Editing a nanobody against a CopG family ribbon-helix-helix protein

The target is a CopG family ribbon-helix-helix protein from the Rhizobium/Agrobacterium group, possibly just one domain of it: MHLAENDNAATLTLVTNEETVARYRALRKQLDVESDAELVDLALEARDHSSLRTAANATQTKMATSLSLTLPRETLATLAEERMRTGKSYEETIREALRMLASLALSEPAFTAIELAS

The starting binder is a nanobody, numbered sequentially along its chain: QVQLVESGGGLVQAGDSLRLSCAASGRTYSLQGIGWFRQAPGKERERVASINLGSGSIDYADSVKGRFTISRDNAKRTLYLQMNTLKPEDTAVYYCAARDMFGRSYWGQGTQVTVSS

Here is the predicted structure of the unmutated complex.
Amino acid sequence: MHLAENDNAATLTLVTNEETVARYRALRKQLDVESDAELVDLALEARDHSSLRTAANATQTKMATSLSLTLPRETLATLAEERMRTGKSYEETIREALRMLASLALSEPAFTAIELAS
Amino acid sequence: QVQLVESGGGLVQAGDSLRLSCAASGRTYSLQGIGWFRQAPGKERERVASINLGSGSIDYADSVKGRFTISRDNAKRTLYLQMNTLKPEDTAVYYCAARDMFGRSYWGQGTQVTVSS
């Protein structure tokens, strides 16, 4: 883990698979987020929102590609707390979170007057 | 997580135009839909116009088609409703509302539009 860009943020470098990097970039464009922090925060919430977890059959991909994220101290603290709670690496946590976010981002929104009126 | 604030309401005469604004702040990147709703005294709240933020699709209530135009400025995080050829039956409190990808709904406090004959 590479930290220490400044007091407010640091660069976290993950060694992950090509699919995760491609997913990250696609989500970054699709959601028009302004920072790594916004995307990671949204991904972590998407994971908590869904009861679905990463399926075991997704574990055979080669882990040889780097993903560098500039994250604020607050987000890094959240990731550290998740690692303490779950025992999963930062890479595993973020990879799973991005999968969940991609699933939600592909959903057609149900946007009706009845839903918004209630 | 998301705050919506409407402005631009007022008292106008039939045939006049009015533009409503909705300033959005907070986690706006999580939104999947945003739109304008209205509620006249003694009536149910109804959708006026909405945008699906994923597809860009726009939908209007039949009663306002051809007269009202919804638009947005992503840089300013602002939603607009241009209301042309206003009629007394357009009198209502107009609300900006949005829904995020987690199913949460957000409502502004509303802005009064009154159209006199």

All structures and changes in binding described here come from computer prediction, not from laboratory measurement.

With Phe102 to Arg in CDR3, the binder is predicted to bind the target far less readily than the starting design. The phenylalanine rests against the target's helical residues Leu42, Glu45, Ala46, His49 and Leu104. With arginine, no reliable complex emerges, so there are no new contacts to inspect. The starting design may depend on the ring to cover this partly hydrophobic patch, and it remains the working design.

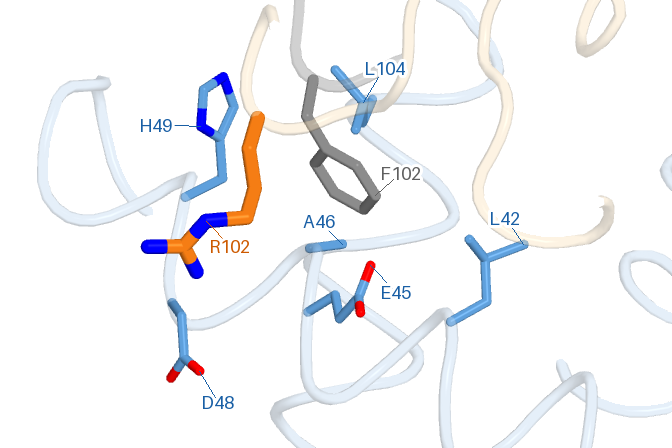
Binder Phe102 to Arg beside target Leu42, Glu45, Ala46, His49 and Leu104, with the old side chain in gray, the new one in orange and target residues in blue. Each close-up shows one of several predicted models, with close polar atoms joined by dashes; the text follows the consensus of the predictions, so the two can differ.

When Phe102 to Lys is tried, binding is expected to fall far below that of the working design. Lysine also replaces the ring with a flexible, positively charged chain, and again the binder cannot be placed with confidence. At this stage, the target's nearby Glu45 is evidently not enough to make a positive charge worthwhile. Phe102 stays.

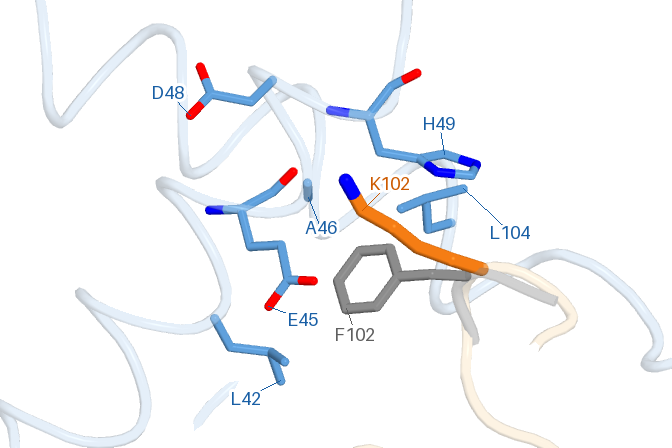
Binder Phe102 to Lys, laid onto the earlier design's pose, near target Leu42, Glu45, Ala46, His49 and Leu104.

For Ser105 to Gly in CDR3, the prediction is essentially flat. Serine only grazes the target's Glu115, and glycine just brushes the target's Leu116. Removing a side chain that contributes so little seems to cost little, and the working design keeps its serine.

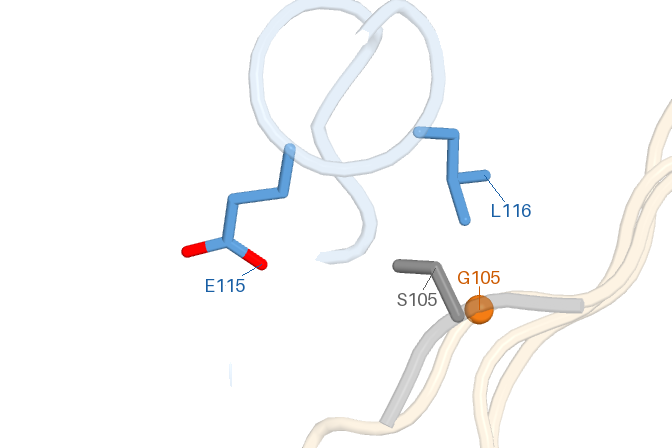
Binder Ser105 to Gly near target Glu115 and Leu116.

Together, Ser55 to Thr in CDR2 and Met101 to Tyr in CDR3 are predicted to strengthen the interaction. Neither serine nor threonine at 55 holds a steady contact with the target here. Met101 lies against the target's Leu42, Leu101 and Leu104, whereas tyrosine meets the target's Leu31 and Ala105, and the binder's Tyr29 gains packing against the target's Asp41. A broad ring plausibly suits this nonpolar helical surface, although the paired edits cannot be credited separately. Both enter the working design.

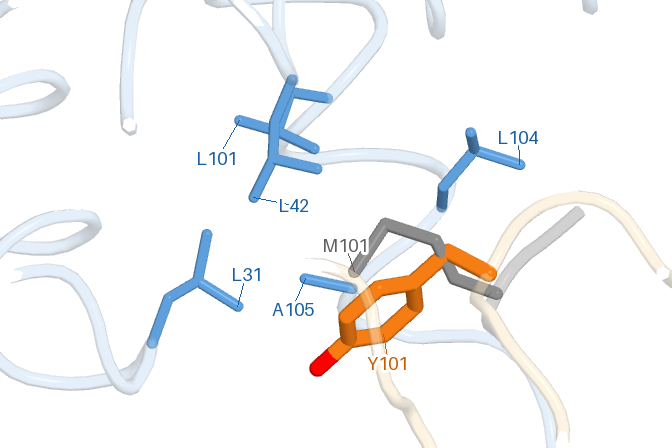
Binder Met101 to Tyr among target Leu31, Leu42, Leu101, Leu104 and Ala105.

Carrying Asn52 to Tyr in CDR2, the binder is expected to bind about as before. Asparagine already rests on Pro109 in a target loop, and tyrosine does the same. Aromatic rings often pair well with proline, but this one finds no additional partner. The edit is set aside.

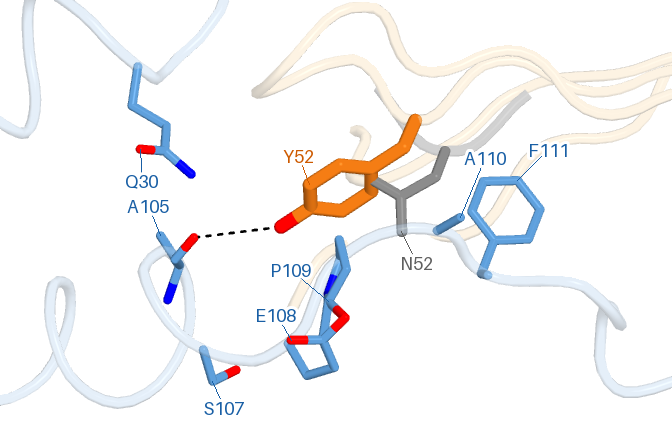
Binder Asn52 to Tyr beside the target loop from Ser107 to Phe111.

Once Tyr101 to Leu and Arg104 to Lys are made in CDR3, predicted binding decreases relative to the working design. Leucine still reaches the target's Ala105 but loses its Leu31. Lysine keeps the positive charge of Arg104, yet fails to maintain the salt bridge to the target's Glu45, perhaps because it is shorter and offers fewer hydrogen-bonding geometries. The binder's Tyr29 also loses its packing on the target's Asp41. Either edit could be responsible, and neither is kept.

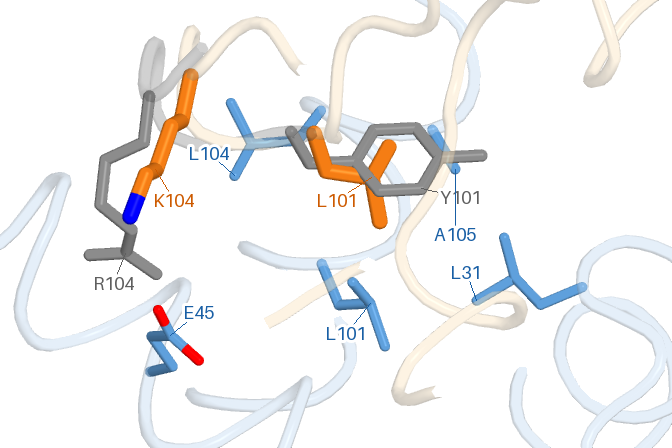
Binder Tyr101 to Leu and Arg104 to Lys near target Leu31, Glu45, Leu101, Leu104 and Ala105.

The call for Ser50 to Ile in CDR2 is that predicted binding stays about level. Both side chains lie against the target's Phe111. Isoleucine looks like a natural partner for that ring, but its extra nonpolar bulk brings no evident advantage, so serine remains.

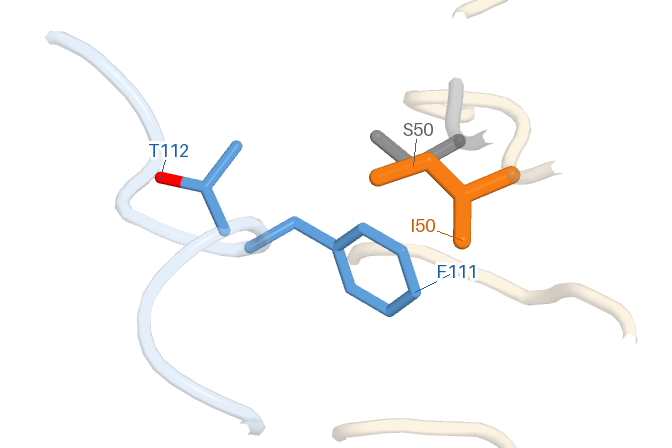
Binder Ser50 to Ile near target Phe111 and Thr112.

Asn52 to Trp leaves the modelled interaction about as strong as it was. Asparagine rests on the target's Pro109, while the large indole ring spreads across the target's Glu108, Pro109 and Phe111. Touching more of the loop does not in itself improve a design, and the working design keeps Asn52.

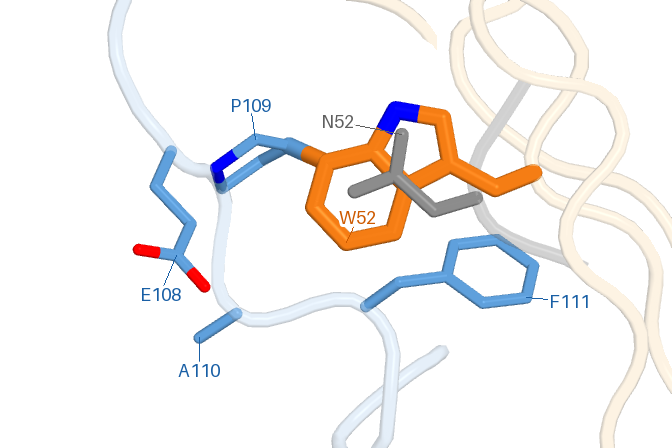
Binder Asn52 to Trp beside target Glu108, Pro109, Ala110 and Phe111.

With Ser50 to Phe, the binder is predicted to bind about as readily as the working design. Position 50 trades the target's Phe111 for its Ile114. In the binder's framework, Arg47 gains a hydrogen bond to the backbone of that isoleucine, and Trp107 gains packing on the target's Leu116. The end of the target chain seems to settle differently without a net benefit, and the edit is not adopted.

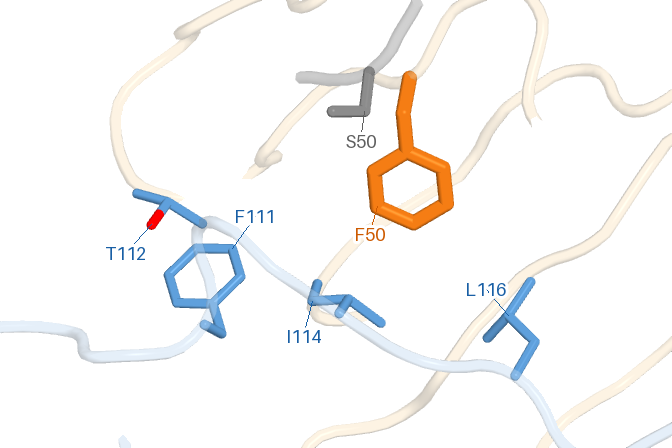
Binder Ser50 to Phe near target Phe111, Thr112, Ile114 and Leu116.

After Ala98 to Tyr at the base of CDR3, binding is expected to drop sharply. Alanine makes only glancing contact with the target's Phe111, and the tyrosine variant yields no trustworthy bound arrangement. A light contact need not mean spare room, and the ring may crowd the target or the binder's own loops. Alanine is retained.

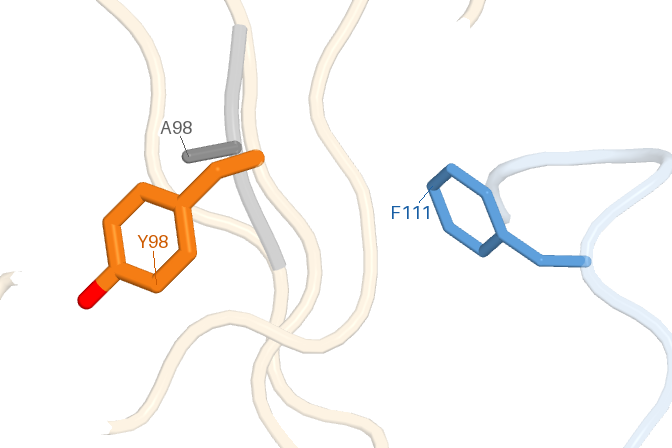
Binder Ala98 to Tyr near target Phe111.

For Gly33 to Pro in CDR1, predicted binding is far down. Glycine only skims the target's Phe111, and with proline the complex can no longer be modelled with confidence. Proline restricts the backbone and removes its amide hydrogen, which may distort the binder where CDR1 joins a framework strand. The working design is unchanged.

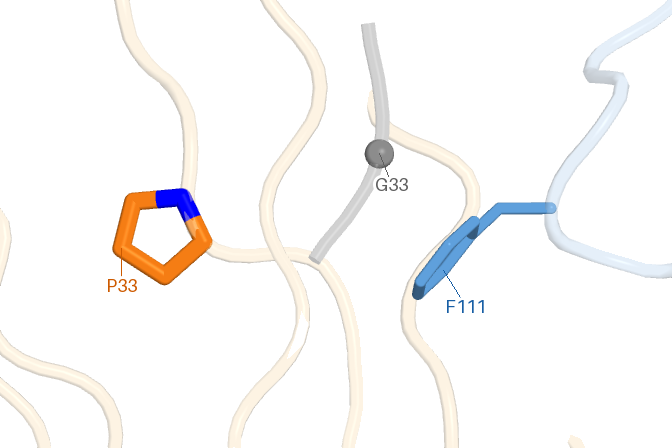
Binder Gly33 to Pro, laid onto the earlier design's pose, near target Phe111.

The combination of Ile34 to Phe in CDR1 and Tyr101 to Trp in CDR3 weakens the predicted interaction. Ile34 has a faint contact with the target's Phe111, whereas phenylalanine has no lasting target contact. Tryptophan at 101 keeps the target's Leu31 but gives up its Ala105. The larger ring may fit less well, or the edit at 34 may disturb the binder's core. This design cannot distinguish the two, and both edits are dropped.

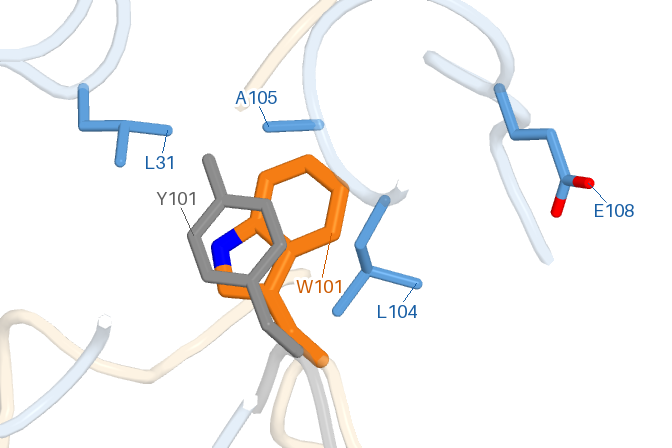
Binder Tyr101 to Trp near target Leu31, Leu104, Ala105 and Glu108.

Given Tyr101 to Phe alone, the binder is predicted to bind less readily. Phenylalanine keeps the target's Leu31 and Ala105 and adds its Leu42 and Leu104. In CDR1, however, the binder's Arg27 loses its salt bridge to the target's Asp41, and the binder's Tyr29 loses both its hydrogen bond and its packing with that residue. Only a hydroxyl has been removed, which suggests that it helps position the binder so that CDR1 can reach Asp41. Tyrosine stays.

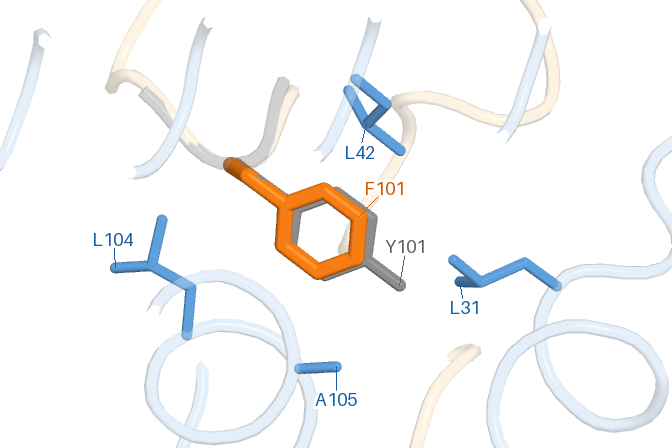
Binder Tyr101 to Phe among target Leu31, Leu42, Leu104 and Ala105.

Once Gly33 to Ile is introduced, binding is expected to increase over the working design. Where glycine scarcely reaches the target's Phe111, isoleucine nestles against both that ring and the target's Pro109. New packing also appears between binder Phe37 and target Thr112, binder Arg47 and target Phe111, and binder Ser105 and target Leu116. Isoleucine probably fills a nonpolar gap and helps seat this whole stretch of the target, without the backbone constraints of proline. Ile33 joins the working design.

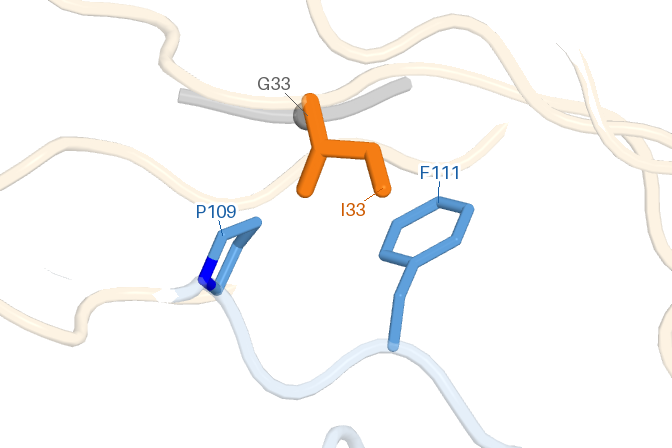
Binder Gly33 to Ile beside target Pro109 and Phe111.

The call for Phe102 to Arg, now made alongside Ile33, Thr55 and Tyr101, is that predicted binding is up. Arginine gives up the ring's contacts with the target's Leu42, Ala46 and Leu104. It still lies along the target's Glu45 and His49, adding a salt bridge to the first and a hydrogen bond to the second.

Elsewhere, the binder's Gln32 moves its backbone hydrogen bond from the target's Ser107 to its Leu104, the binder's Asn52 bonds to that serine's backbone, and the binder's Arg45 meets the target's Ala113. The binder's Arg72 and Arg77 lose salt bridges to the target's Asp32. The same edit fared very poorly in the starting design, so the intervening edits may supply enough nonpolar anchoring to free position 102 for a polar role. Arg102 is carried forward.

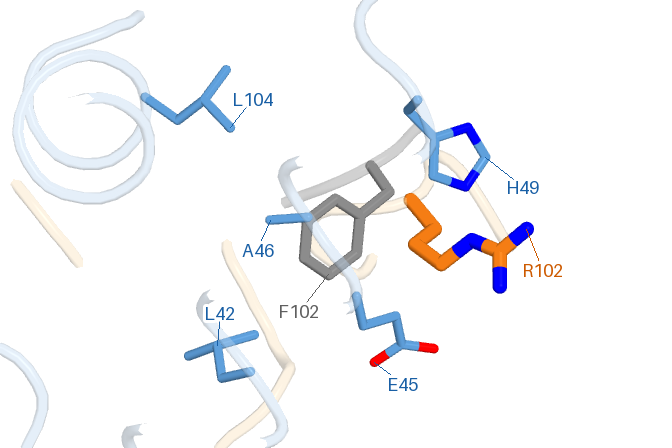
Binder Phe102 to Arg near target Leu42, Glu45, Ala46, His49 and Leu104.

Ala98 to Leu together with Arg104 to Lys is predicted to weaken the interaction greatly. Beforehand, Ala98 lightly touches the target's Phe111 and Leu116, and Arg104 forms a salt bridge with the target's Glu45. Afterwards, no dependable complex is found. Crowding at 98 would agree with the tyrosine result there, but lysine at 104 also appeared in an earlier design with weaker predicted binding, so the cause is uncertain. Neither edit is kept.

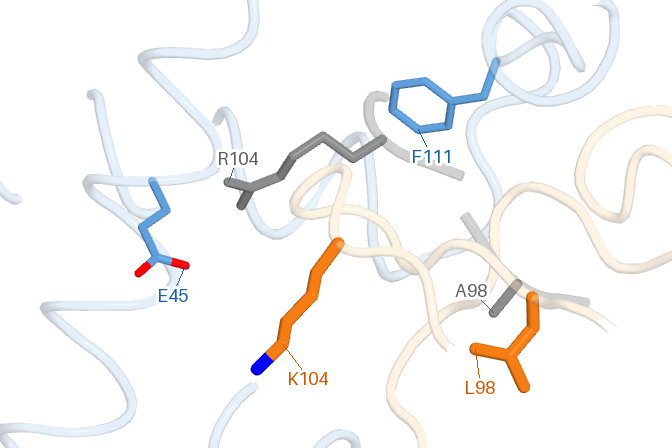
Binder Ala98 to Leu and Arg104 to Lys near target Glu45 and Phe111.

With Asn52 to Tyr and Gly54 to Ile in CDR2, the binder is expected to bind much as before. Asn52 hydrogen bonds to the target's Glu108 and to the backbone of its Ser107. Tyrosine instead bonds to the backbone of the target's Glu108 and Pro109 and leans on the glutamate. Gly54's backbone hydrogen bond to the target's Gln30 gives way to isoleucine packing on the target's Gln30, Leu31 and Ala105.

The binder's Tyr29 also gains packing on the target's Val33, while the binder's Gln32 and Thr55 gain hydrogen bonds to the target loop. Against this, the binder loses the polar links from Arg27 and Tyr29 to the target's Asp41, and the salt bridge from Arg102 to the target's Glu45. Gains and losses appear to cancel, and the working design stands.

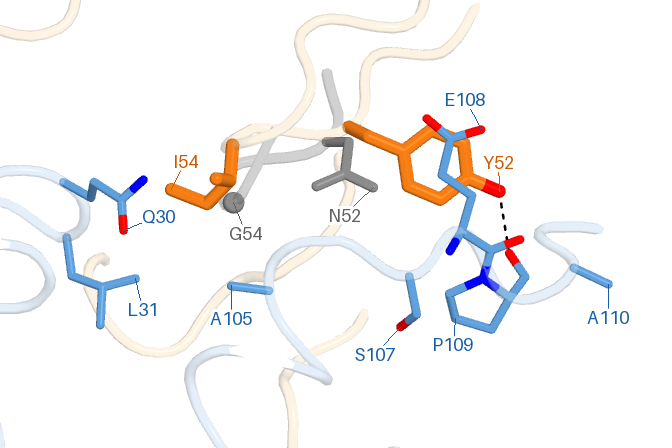
Binder Asn52 to Tyr and Gly54 to Ile near target Gln30, Leu31, Ala105 and the loop from Ser107 to Ala110.

The best design overall carries Gly33 to Ile, Ser55 to Thr, Met101 to Tyr and Phe102 to Arg. Its interface is modelled with confidence, and it is predicted to bind far better than the starting design: QVQLVESGGGLVQAGDSLRLSCAASGRTYSLQIIGWFRQAPGKERERVASINLGTGSIDYADSVKGRFTISRDNAKRTLYLQMNTLKPEDTAVYYCAARDYRGRSYWGQGTQVTVSS

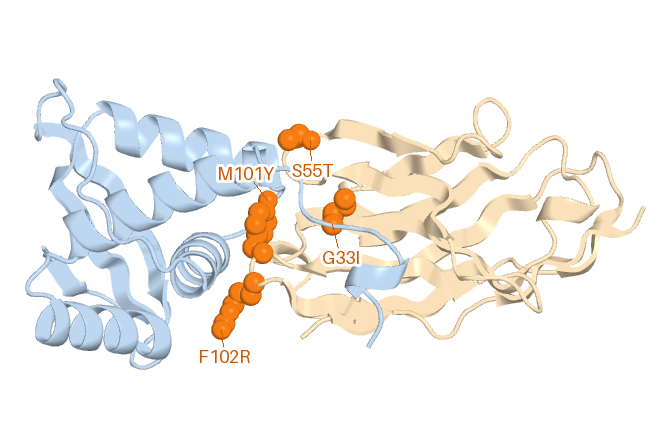
The whole final complex, with the target in pale blue, the binder in pale orange and the side chains that differ from the start as orange spheres.

For this target, the predictions favor a binder that pairs polar contacts to an acidic helix with well-fitted nonpolar packing nearby. On the polar side, binder Arg27 reaches target Asp41 and Glu45, binder Tyr29 bonds to target Asp41, binder Arg104 pairs with target Glu45, and binder Arg77 pairs with target Glu34. Arginine at binder position 102 adds to this network, but is favored only with the other retained edits in place.

On the nonpolar side, binder position 101 favors tyrosine, hydroxyl included, which finally sits against target Leu42, Leu101, Leu104 and Ala105, while binder Thr55 comes to rest on target Leu106. Binder position 33 favors isoleucine against target Pro109 and Phe111. The binder's framework residues Phe37, Arg45, Arg47 and Trp107 cradle the target's stretch from Phe111 to Leu116.

The predictions argue against proline at binder position 33, bulk at 98 and, less certainly, lysine at 104. Larger side chains at 50 and 52 bring no clear gain. Added packing is worth judging by what happens across the whole interface, especially whether the links to the target's Asp41 and Glu45 survive.